Sequence variants of an antibody Fv modelled against the iron-binding protein IscA

The starting design was an antibody Fv that sat across a helical patch and the neighbouring strands and loops of IscA, an iron-binding protein from Pseudomonadota. All structures and binding effects described here were inferred by computation, not observed in experiments.

Target sequence: MTVKLTESAAHRVASYLQKRGHGVGLRVGVKKTGCSGYAYQLDYADQVEDGDVVFEDRGVKLIVDNSSLPFVDGTEVDFVKDGLNEAFRFRNPNAKGECGCGESFNV

Starting design: VH: QVQLVQSGAEVKKPGSSVKVSCKASGYTFTDYPMHWVRQAPGQGLEWIGVIDPELGPAAYNQKFKGRATITADKSTSTAYMELSSLRSEDTAVYYCARRDDSKYSPTYGFDVWGQGTLVTVSS VL: QIQLTQSPSSLSASVGDRVTITCSASSSVKSIYWYQQKPGKAPKAWIYKTSNLQSGVPSRFSGSGSGTDYTLTISSLQPEDFATYYCQQLRYLPMTFGGGTKVEIK

In silico complex, binder last:
Amino acid sequence: MTVKLTESAAHRVASYLQKRGHGVGLRVGVKKTGCSGYAYQLDYADQVEDGDVVFEDRGVKLIVDNSSLPFVDGTEVDFVKDGLNEAFRFRNPNAKGECGCGESFNV
Amino acid sequence: QVQLVQSGAEVKKPGSSVKVSCKASGYTFTDYPMHWVRQAPGQGLEWIGVIDPELGPAAYNQKFKGRATITADKSTSTAYMELSSLRSEDTAVYYCARRDDSKYSPTYGFDVWGQGTLVTVSS
Amino acid sequence: QIQLTQSPSSLSASVGDRVTITCSASSSVKSIYWYQQKPGKAPKAWIYKTSNLQSGVPSRFSGSGSGTDYTLTISSLQPEDFATYYCQQLRYLPMTFGGGTKVEIK
Repeated sequence: MTVKLTESAAHRVASYLQKRGHGVGLRVGVKKTGCSGYAYQLDYADQVEDGDVVFEDRGVKLIVDNSSLPFVDGTEVDFVKDGLNEAFRFRNPNAKGECGCGESFNV
Repeated sequence: QVQLVQSGAEVKKPGSSVKVSCKASGYTFTDYPMHWVRQAPGQGLEWIGVIDPELGPAAYNQKFKGRATITADKSTSTAYMELSSLRSEDTAVYYCARRDDSKYSPTYGFDVWGQGTLVTVSS
Repeated sequence: QIQLTQSPSSLSASVGDRVTITCSASSSVKSIYWYQQKPGKAPKAWIYKTSNLQSGVPSRFSGSGSGTDYTLTISSLQPEDFATYYCQQLRYLPMTFGGGTKVEIK
């Protein structure tokens, strides 16, 4: 129980995967930045690789590569409307040293 | 030669804390996740957690969350595991272990282990 | 969490015997890792990704399996092979190990 989705996020992911017709879940990872921080990344995953850890929350498979695992512990992924934008947001009360948040999403 | 050297054995009373060190040499400490695993006498192995030694975040087995704290000091290439509120069932050998997360041909297994640190909790 | 059940928990065998150890997972884990541990020593990486021998592991060792059922086989047991062998899964957290199989001299 390391990474969780809100109901909003889970519904968005499930809806997208159903419409897409393929994919096994949501990949949650990090990219280290040049300021000694990190940014969260999201992708839809078509497969689980050898170095991946798998979680399931609210019927959605969450896929995390092993090197990203320490960074995503306690992270909640939300999907929110913010004015004209709809976006995934990350919430991790234990996070430190972030420079930014990179999101990569095929929606 | 890749090596993990742990601090010496400890005897503790219930309710106290212990901090075990694990000094890495022979490789770039910040390139590989560091794991902690314990083995109670005559028992199997139990995973405690993992740290990214470059930036410091850690993830834990839920069983130990709230009691275990894993840290790293990259200036000394040393990882630490602290366990608080000790009980007799925490008596075990505690190991640090490096995961082979190498860029080009990772095995993903624990390819290097420390020699182990016996922690005995008794009243 | 994923339970790994090793069988047998212990066995006695003679030098030259063929030994097979099983590891059964409560759910599909895709692959299994094996470790050898001698008394008073840390575990050693032995087999990774089900069937790949770690560097320095003799060719008399082999691993196989898929899904929930995995094996470690020693084709001709040698004196240095008397140890406890643990399987491990890394797919689901918490990472879990089997209870171990102790291989003893007869």

Residues are numbered sequentially along each chain. In CDR-H2, heavy V50, D52, L55 and P57 gathered around target P70 and F71, while heavy D52 and E54 formed salt bridges with target K32. Heavy R99 hydrogen-bonded to target N66, heavy Y108 lay against target D50 and G51, and heavy K65 in the framework paired with target D73. Light K49 paired with target D50, and light R91 hydrogen-bonded to the backbone of target E49, D52 and V54. Light Y92 and L93 added nonpolar contacts. Each variant was compared with its parent sequence, the best design at that point.

After light L93V, the binder was predicted to hold the target more tightly than the starting design did. In CDR-L3, leucine had touched target V53 and L69, whereas valine met target M1, F55 and L69. The shorter side chain probably fitted this hydrophobic patch better, although the salt bridge from heavy K65 to target D73 was lost. This variant became the parent sequence.

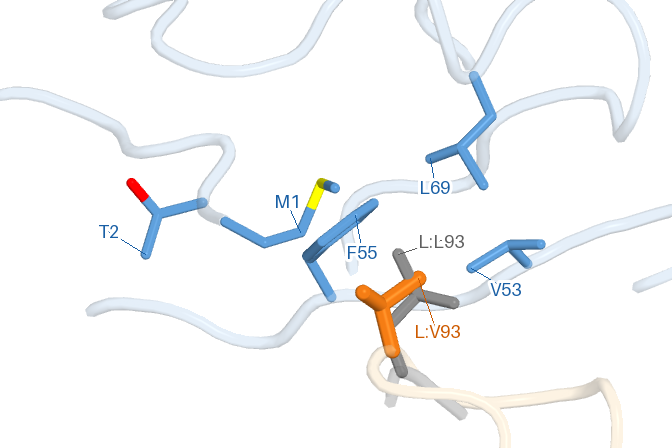
Light L93V beside target M1, V53, F55 and L69, with the old side chain gray, the new one orange and target residues blue. Dashes in these pictures mark polar contacts in a single prediction; a bond that most other predictions lack is treated as absent in the text.

For heavy A59Y, predicted affinity was far lower than for the parent sequence. This CDR-H2 alanine had rested against target M1 and D73, and the variant could not be placed reliably. A site suited to a methyl group may have lacked room for a ring.

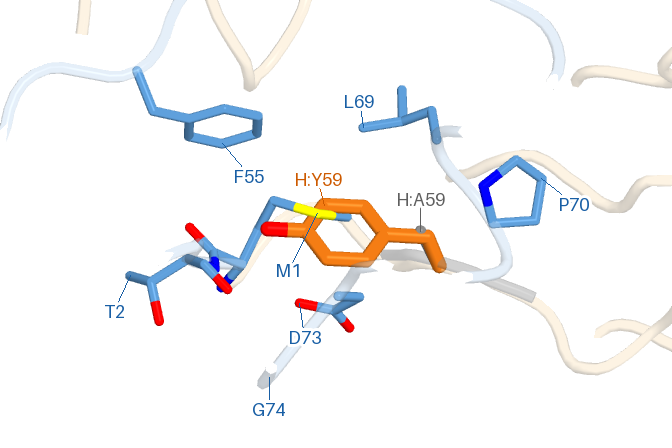
Heavy A59Y overlaid on the parent pose, near target M1, P70 and D73.

The variant combining heavy P57N and heavy R99N performed worse in the model than the parent sequence. Heavy N57 kept proline's contacts with target P70 and F71 and added a hydrogen bond to target Y38. In CDR-H3, however, heavy N99 scarcely reached target N66, and heavy Y108 left target D50 and G51. A new hydrogen bond from heavy D101 to the backbone of target S67 apparently did not compensate. Neither mutation could be blamed alone.

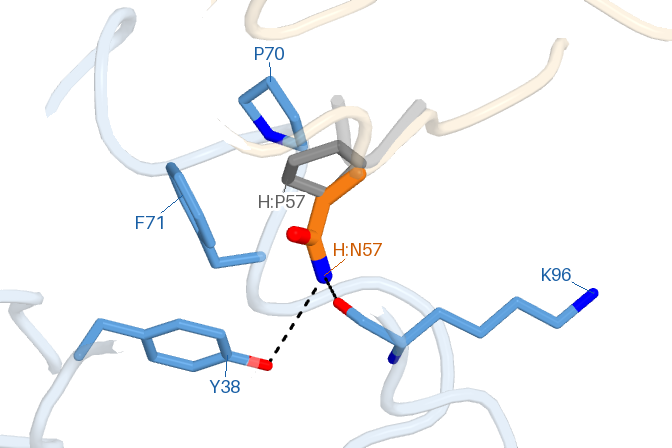
Heavy P57N beside target Y38, P70 and F71.

With heavy I51Y and light V93I, the modelled binder seemed to bind far less strongly than the parent sequence. Heavy I51 had only grazed target P70, while light V93 had sat against target M1, F55 and L69. No dependable arrangement emerged. Tyrosine may have distorted CDR-H2, or isoleucine may have crowded the hydrophobic patch.

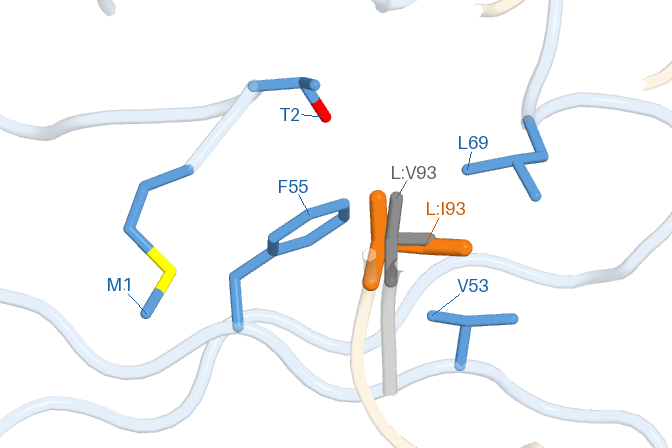
Light V93I beside target M1, F55 and L69.

After heavy D101L, the binder was expected to hold the target more loosely than the parent sequence did. Leucine pressed against target N66 and S67, which the CDR-H3 aspartate had only brushed, and heavy V50 gained contact with target L69. However, heavy R99 no longer packed against target N66. A nonpolar group may have been a poor partner for these polar residues.

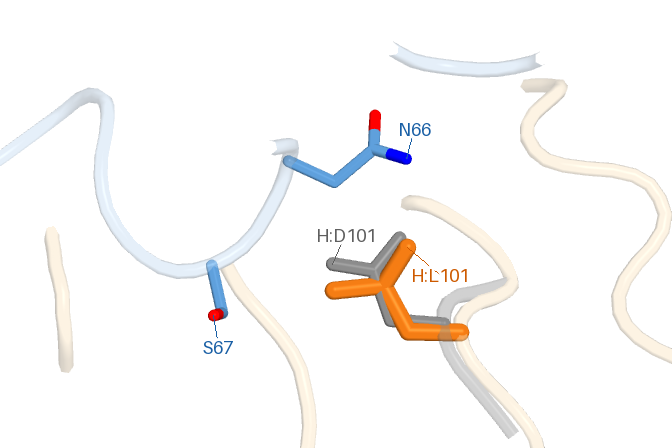
Heavy D101L beside target N66 and S67.

For heavy P57D with heavy A58S, computed affinity fell far below that of the parent sequence, and the binding geometry was uncertain. The proline had covered target P70 and F71, while the alanine made only glancing contact with target P70 and D73. Charge against a nonpolar surface was a plausible cause, although the two mutations were not separated.

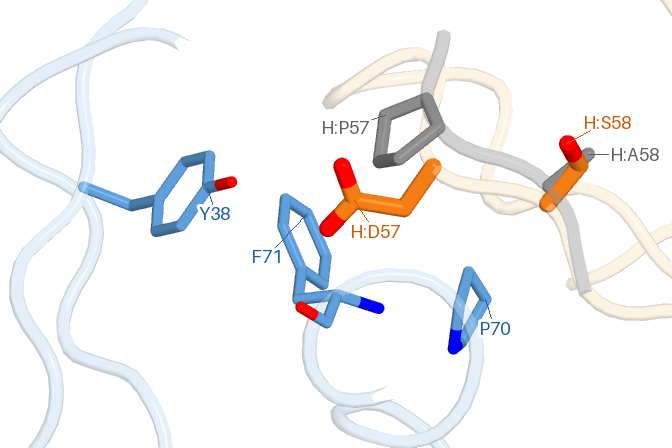
Heavy P57D and A58S overlaid on the parent pose, near target Y38, P70 and F71.

Against the target, heavy E54W was predicted to perform far worse than the parent sequence. Glutamate had lain along target K32 and paired with its charge. Tryptophan cannot form that salt bridge and is much bulkier, which may explain why no convincing complex was obtained.

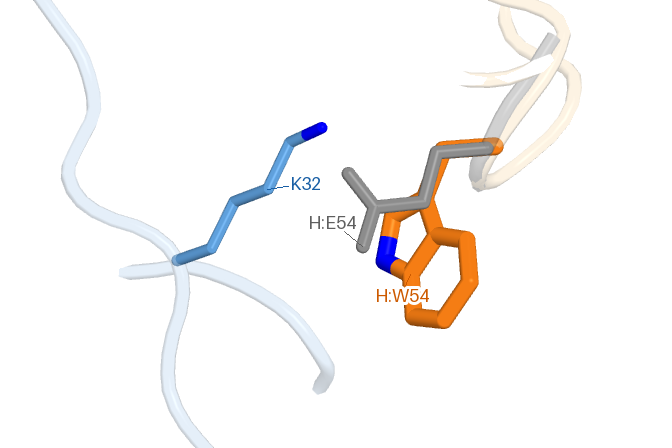
Heavy E54W beside target K32.

The heavy P57E variant appeared in the calculations to bind far less strongly than the parent sequence, with no settled position on the target. Replacing proline with glutamate would bring a carboxylate to the rings of target P70 and F71, where shedding its water would probably be costly.

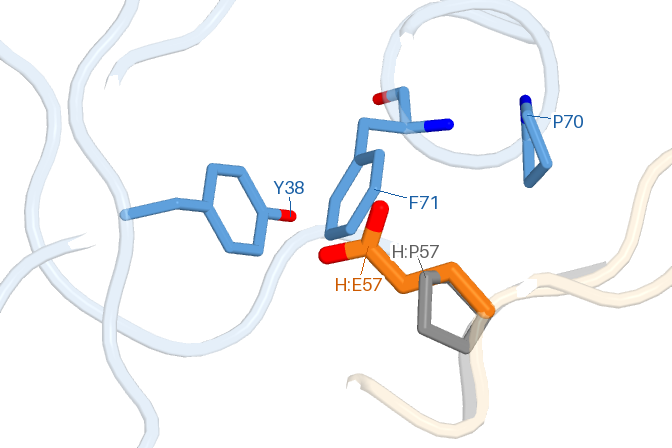
Heavy P57E overlaid on the parent pose, near target Y38, P70 and F71.

After heavy L55D, the predicted hold on the target was far looser than that of the parent sequence. Leucine had packed against target K32 and F71, and the variant had no trustworthy placement. Any attraction between aspartate and the lysine apparently could not replace that nonpolar packing.

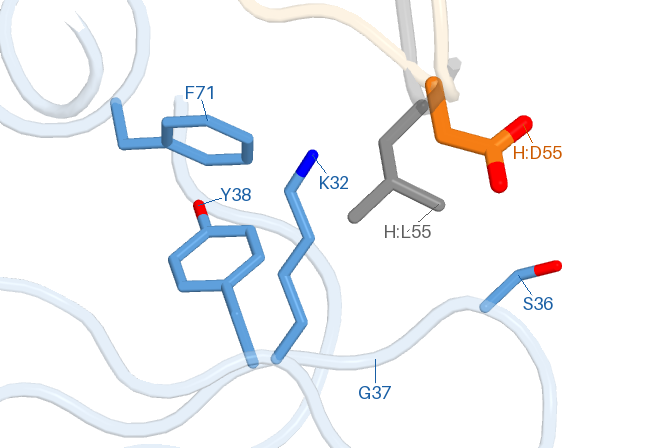
Heavy L55D overlaid on the parent pose, near target K32, S36 and F71.

For heavy P57M, modelled affinity was far lower than for the parent sequence, and new contacts could not be assigned. Methionine is nonpolar, so charge alone could not account for the losses at this position. The space beside target P70 and F71 may have favored compact, uncharged residues.

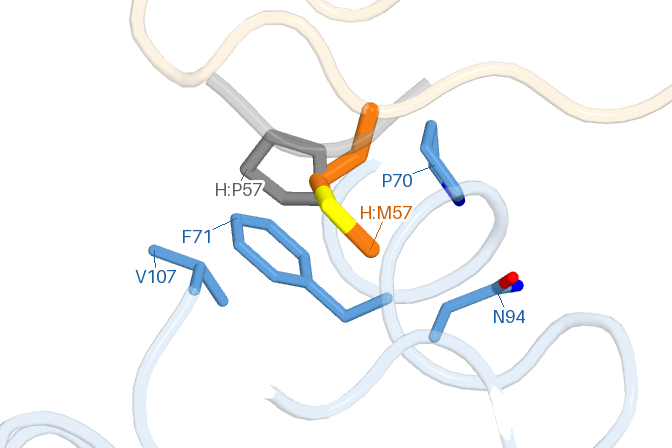
Heavy P57M beside target P70, F71, N94 and V107.

The heavy L55E variant performed far worse in prediction than the parent sequence and gave no well-defined complex. Glutamate reaches farther than aspartate, yet it also failed to substitute for leucine at target K32 and F71. This supported a need for a hydrophobic side chain there.

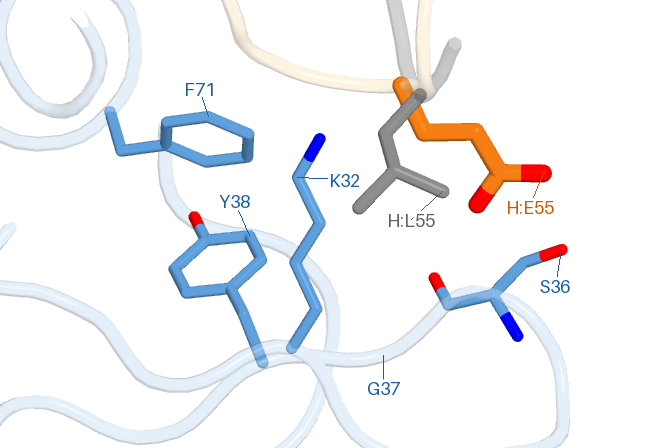
Heavy L55E overlaid on the parent pose, near target K32, S36 and F71.

In the model, the heavy R99L variant seemed to bind about as strongly as the parent sequence. Leucine kept contact with target N66 but lacked arginine's hydrogen bond. Heavy T107 took over from heavy Y108 at target D50 and G51, and heavy K65 regained its salt bridge with target D73 as heavy A59 lost contact with that residue. These exchanges may have cancelled out, and the mutation was not carried forward.

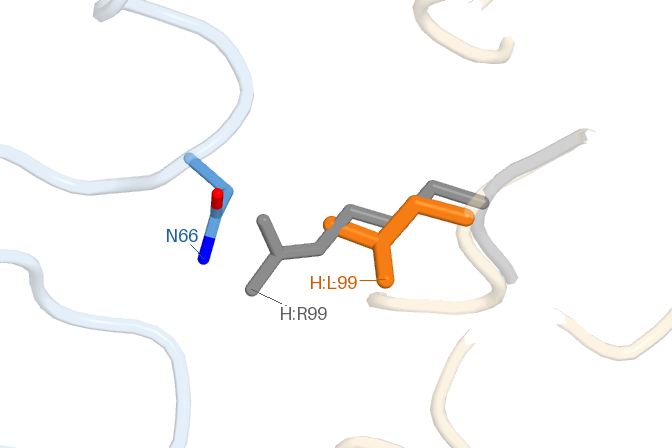
Heavy R99L beside target N66.

After heavy D101S, the binder was computed to hold the target far more loosely than the parent sequence did, and its orientation was unresolved. Aspartate had made only marginal contact with target N66 and S67, so the contacts did not explain a loss this large.

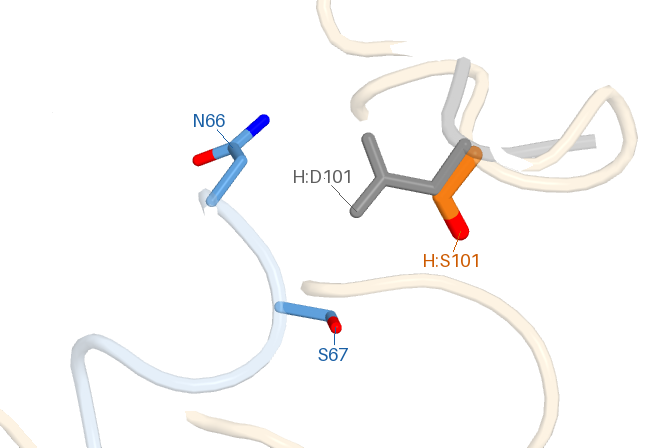
Heavy D101S overlaid on the parent pose, near target N66 and S67.

For heavy E54D with heavy A58L, expected affinity was far below that of the parent sequence, with no credible binding mode. Aspartate retained the charge that had paired with target K32, on a shorter side chain, while leucine added bulk where alanine had just reached target P70 and D73. Either lost reach or crowding could have been responsible.

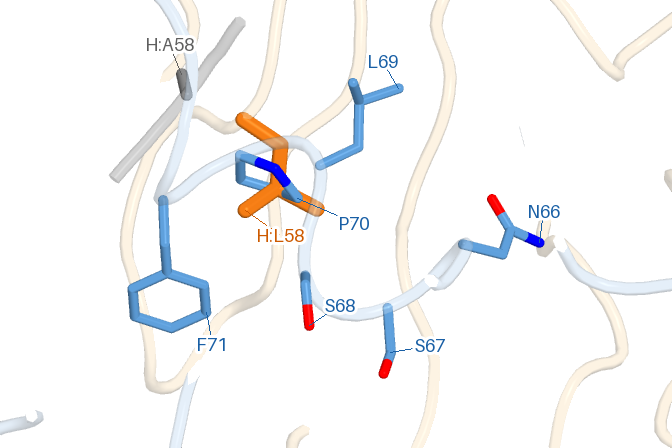
Heavy A58L overlaid on the parent pose, near target L69, P70 and F71.

Against the target, heavy R99P was predicted to perform far worse than the parent sequence, and the complex was poorly defined. The leucine variant had suggested that arginine's hydrogen bond to target N66 was dispensable. The likelier cause was that proline, which constrains the backbone, altered the shape of CDR-H3.

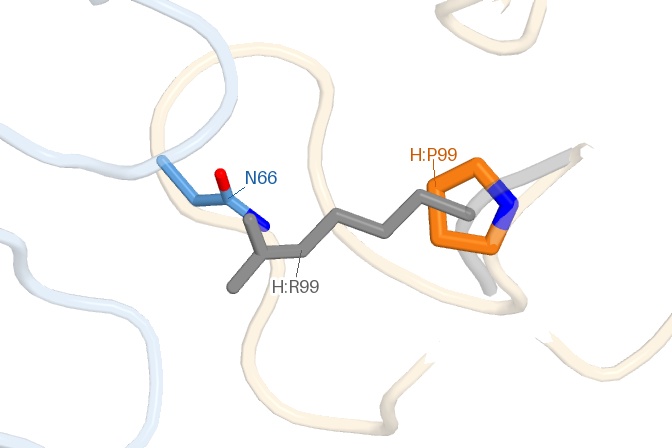
Heavy R99P overlaid on the parent pose, near target N66.

The heavy D101F variant seemed, as modelled, to bind far less strongly than the parent sequence and could not be positioned with confidence. An aromatic ring may have suited polar target N66 and S67 poorly. Because leucine and serine had also fared badly, the aspartate itself probably mattered, perhaps by supporting the loop.

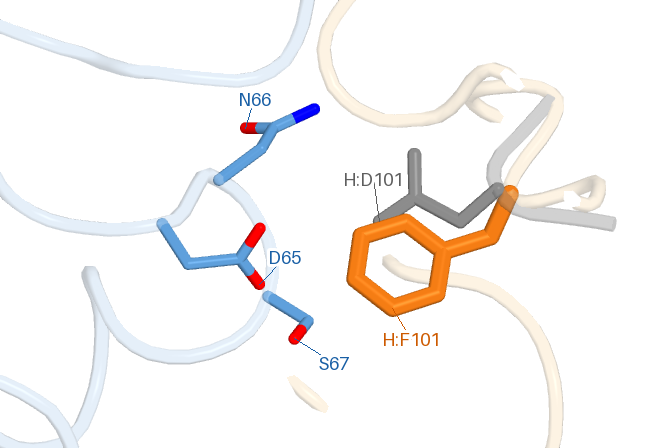
Heavy D101F overlaid on the parent pose, near target D65, N66 and S67.

After heavy A59F and light K49N, the predicted hold on the target was far looser than that of the parent sequence, and no reliable interface emerged. Phenylalanine, like tyrosine earlier, put a ring where alanine had met target M1 and D73. In CDR-L2, asparagine removed the charge that had paired with target D50. Both changes may have contributed.

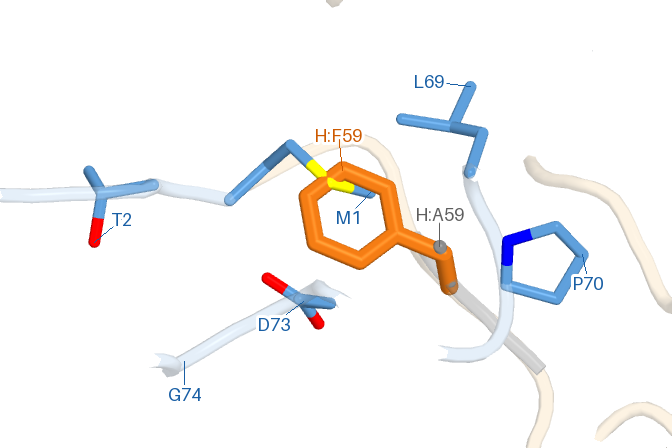
Heavy A59F overlaid on the parent pose, near target M1, P70 and D73.

For heavy E54D with heavy P57G, computed affinity was higher than for the parent sequence. Aspartate kept the salt bridge with target K32 without packing along it. Glycine made little contact with target P70 and F71, but the backbone of heavy A58 now hydrogen-bonded to that of target P70, perhaps because the loop was freer to adjust. Heavy K65 again paired with target D73, which heavy A59 no longer touched. Both mutations were kept, and neither could be credited alone. That heavy D54 was tolerated here pointed to heavy A58L as the likelier problem in the earlier pairing.

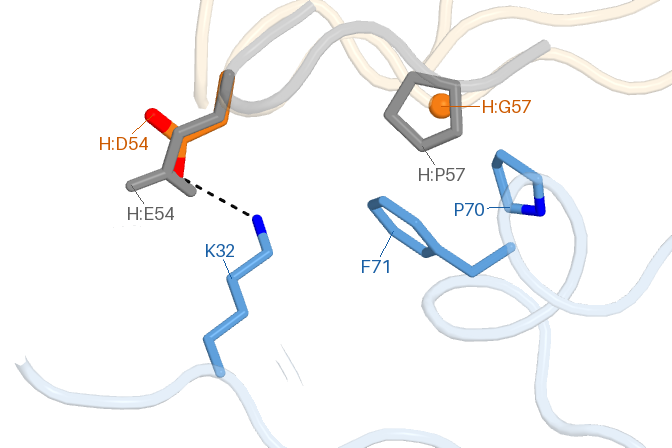
Heavy P57G and E54D beside target K32, P70 and F71.

The best design overall carried light L93V, heavy E54D and heavy P57G. It was predicted to bind far better than the starting design, with moderate confidence in its interface.

Final design: VH: QVQLVQSGAEVKKPGSSVKVSCKASGYTFTDYPMHWVRQAPGQGLEWIGVIDPDLGGAAYNQKFKGRATITADKSTSTAYMELSSLRSEDTAVYYCARRDDSKYSPTYGFDVWGQGTLVTVSS VL: QIQLTQSPSSLSASVGDRVTITCSASSSVKSIYWYQQKPGKAPKAWIYKTSNLQSGVPSRFSGSGSGTDYTLTISSLQPEDFATYYCQQLRYVPMTFGGGTKVEIK

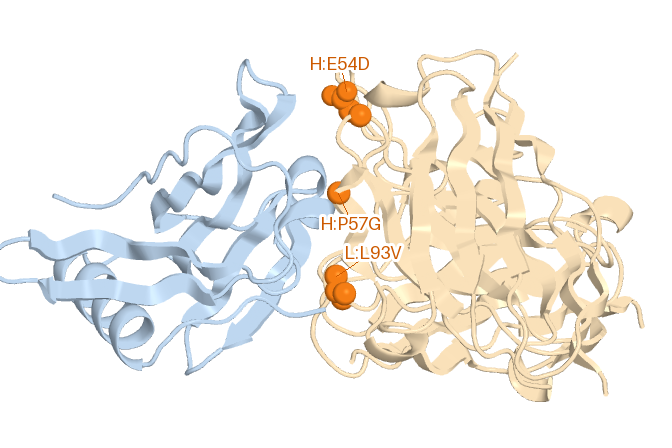
The final complex, with the target pale blue, the binder pale orange and the side chains that differ from the start as orange spheres.

The predictions favored an interface built around CDR-H2, with acidic residues at heavy 52 and 54 facing target K32, leucine at heavy 55 against target F71, and small residues at heavy 57 to 59 that let the backbone approach target P70. They also favored valine at light 93 against target M1, F55 and L69, aspartate at heavy 101, which hydrogen-bonded to target N66 in the final design, and arginine or leucine at heavy 99. Basic side chains at light 49, light 91 and heavy 65 met the acidic target residues E49, D50, D52 and D73 through salt bridges or backbone hydrogen bonds. The predictions disfavored acidic residues at heavy 55 or 57, bulky ones at heavy 54 or 57 to 59, proline at heavy 99, and every replacement tried for heavy D101.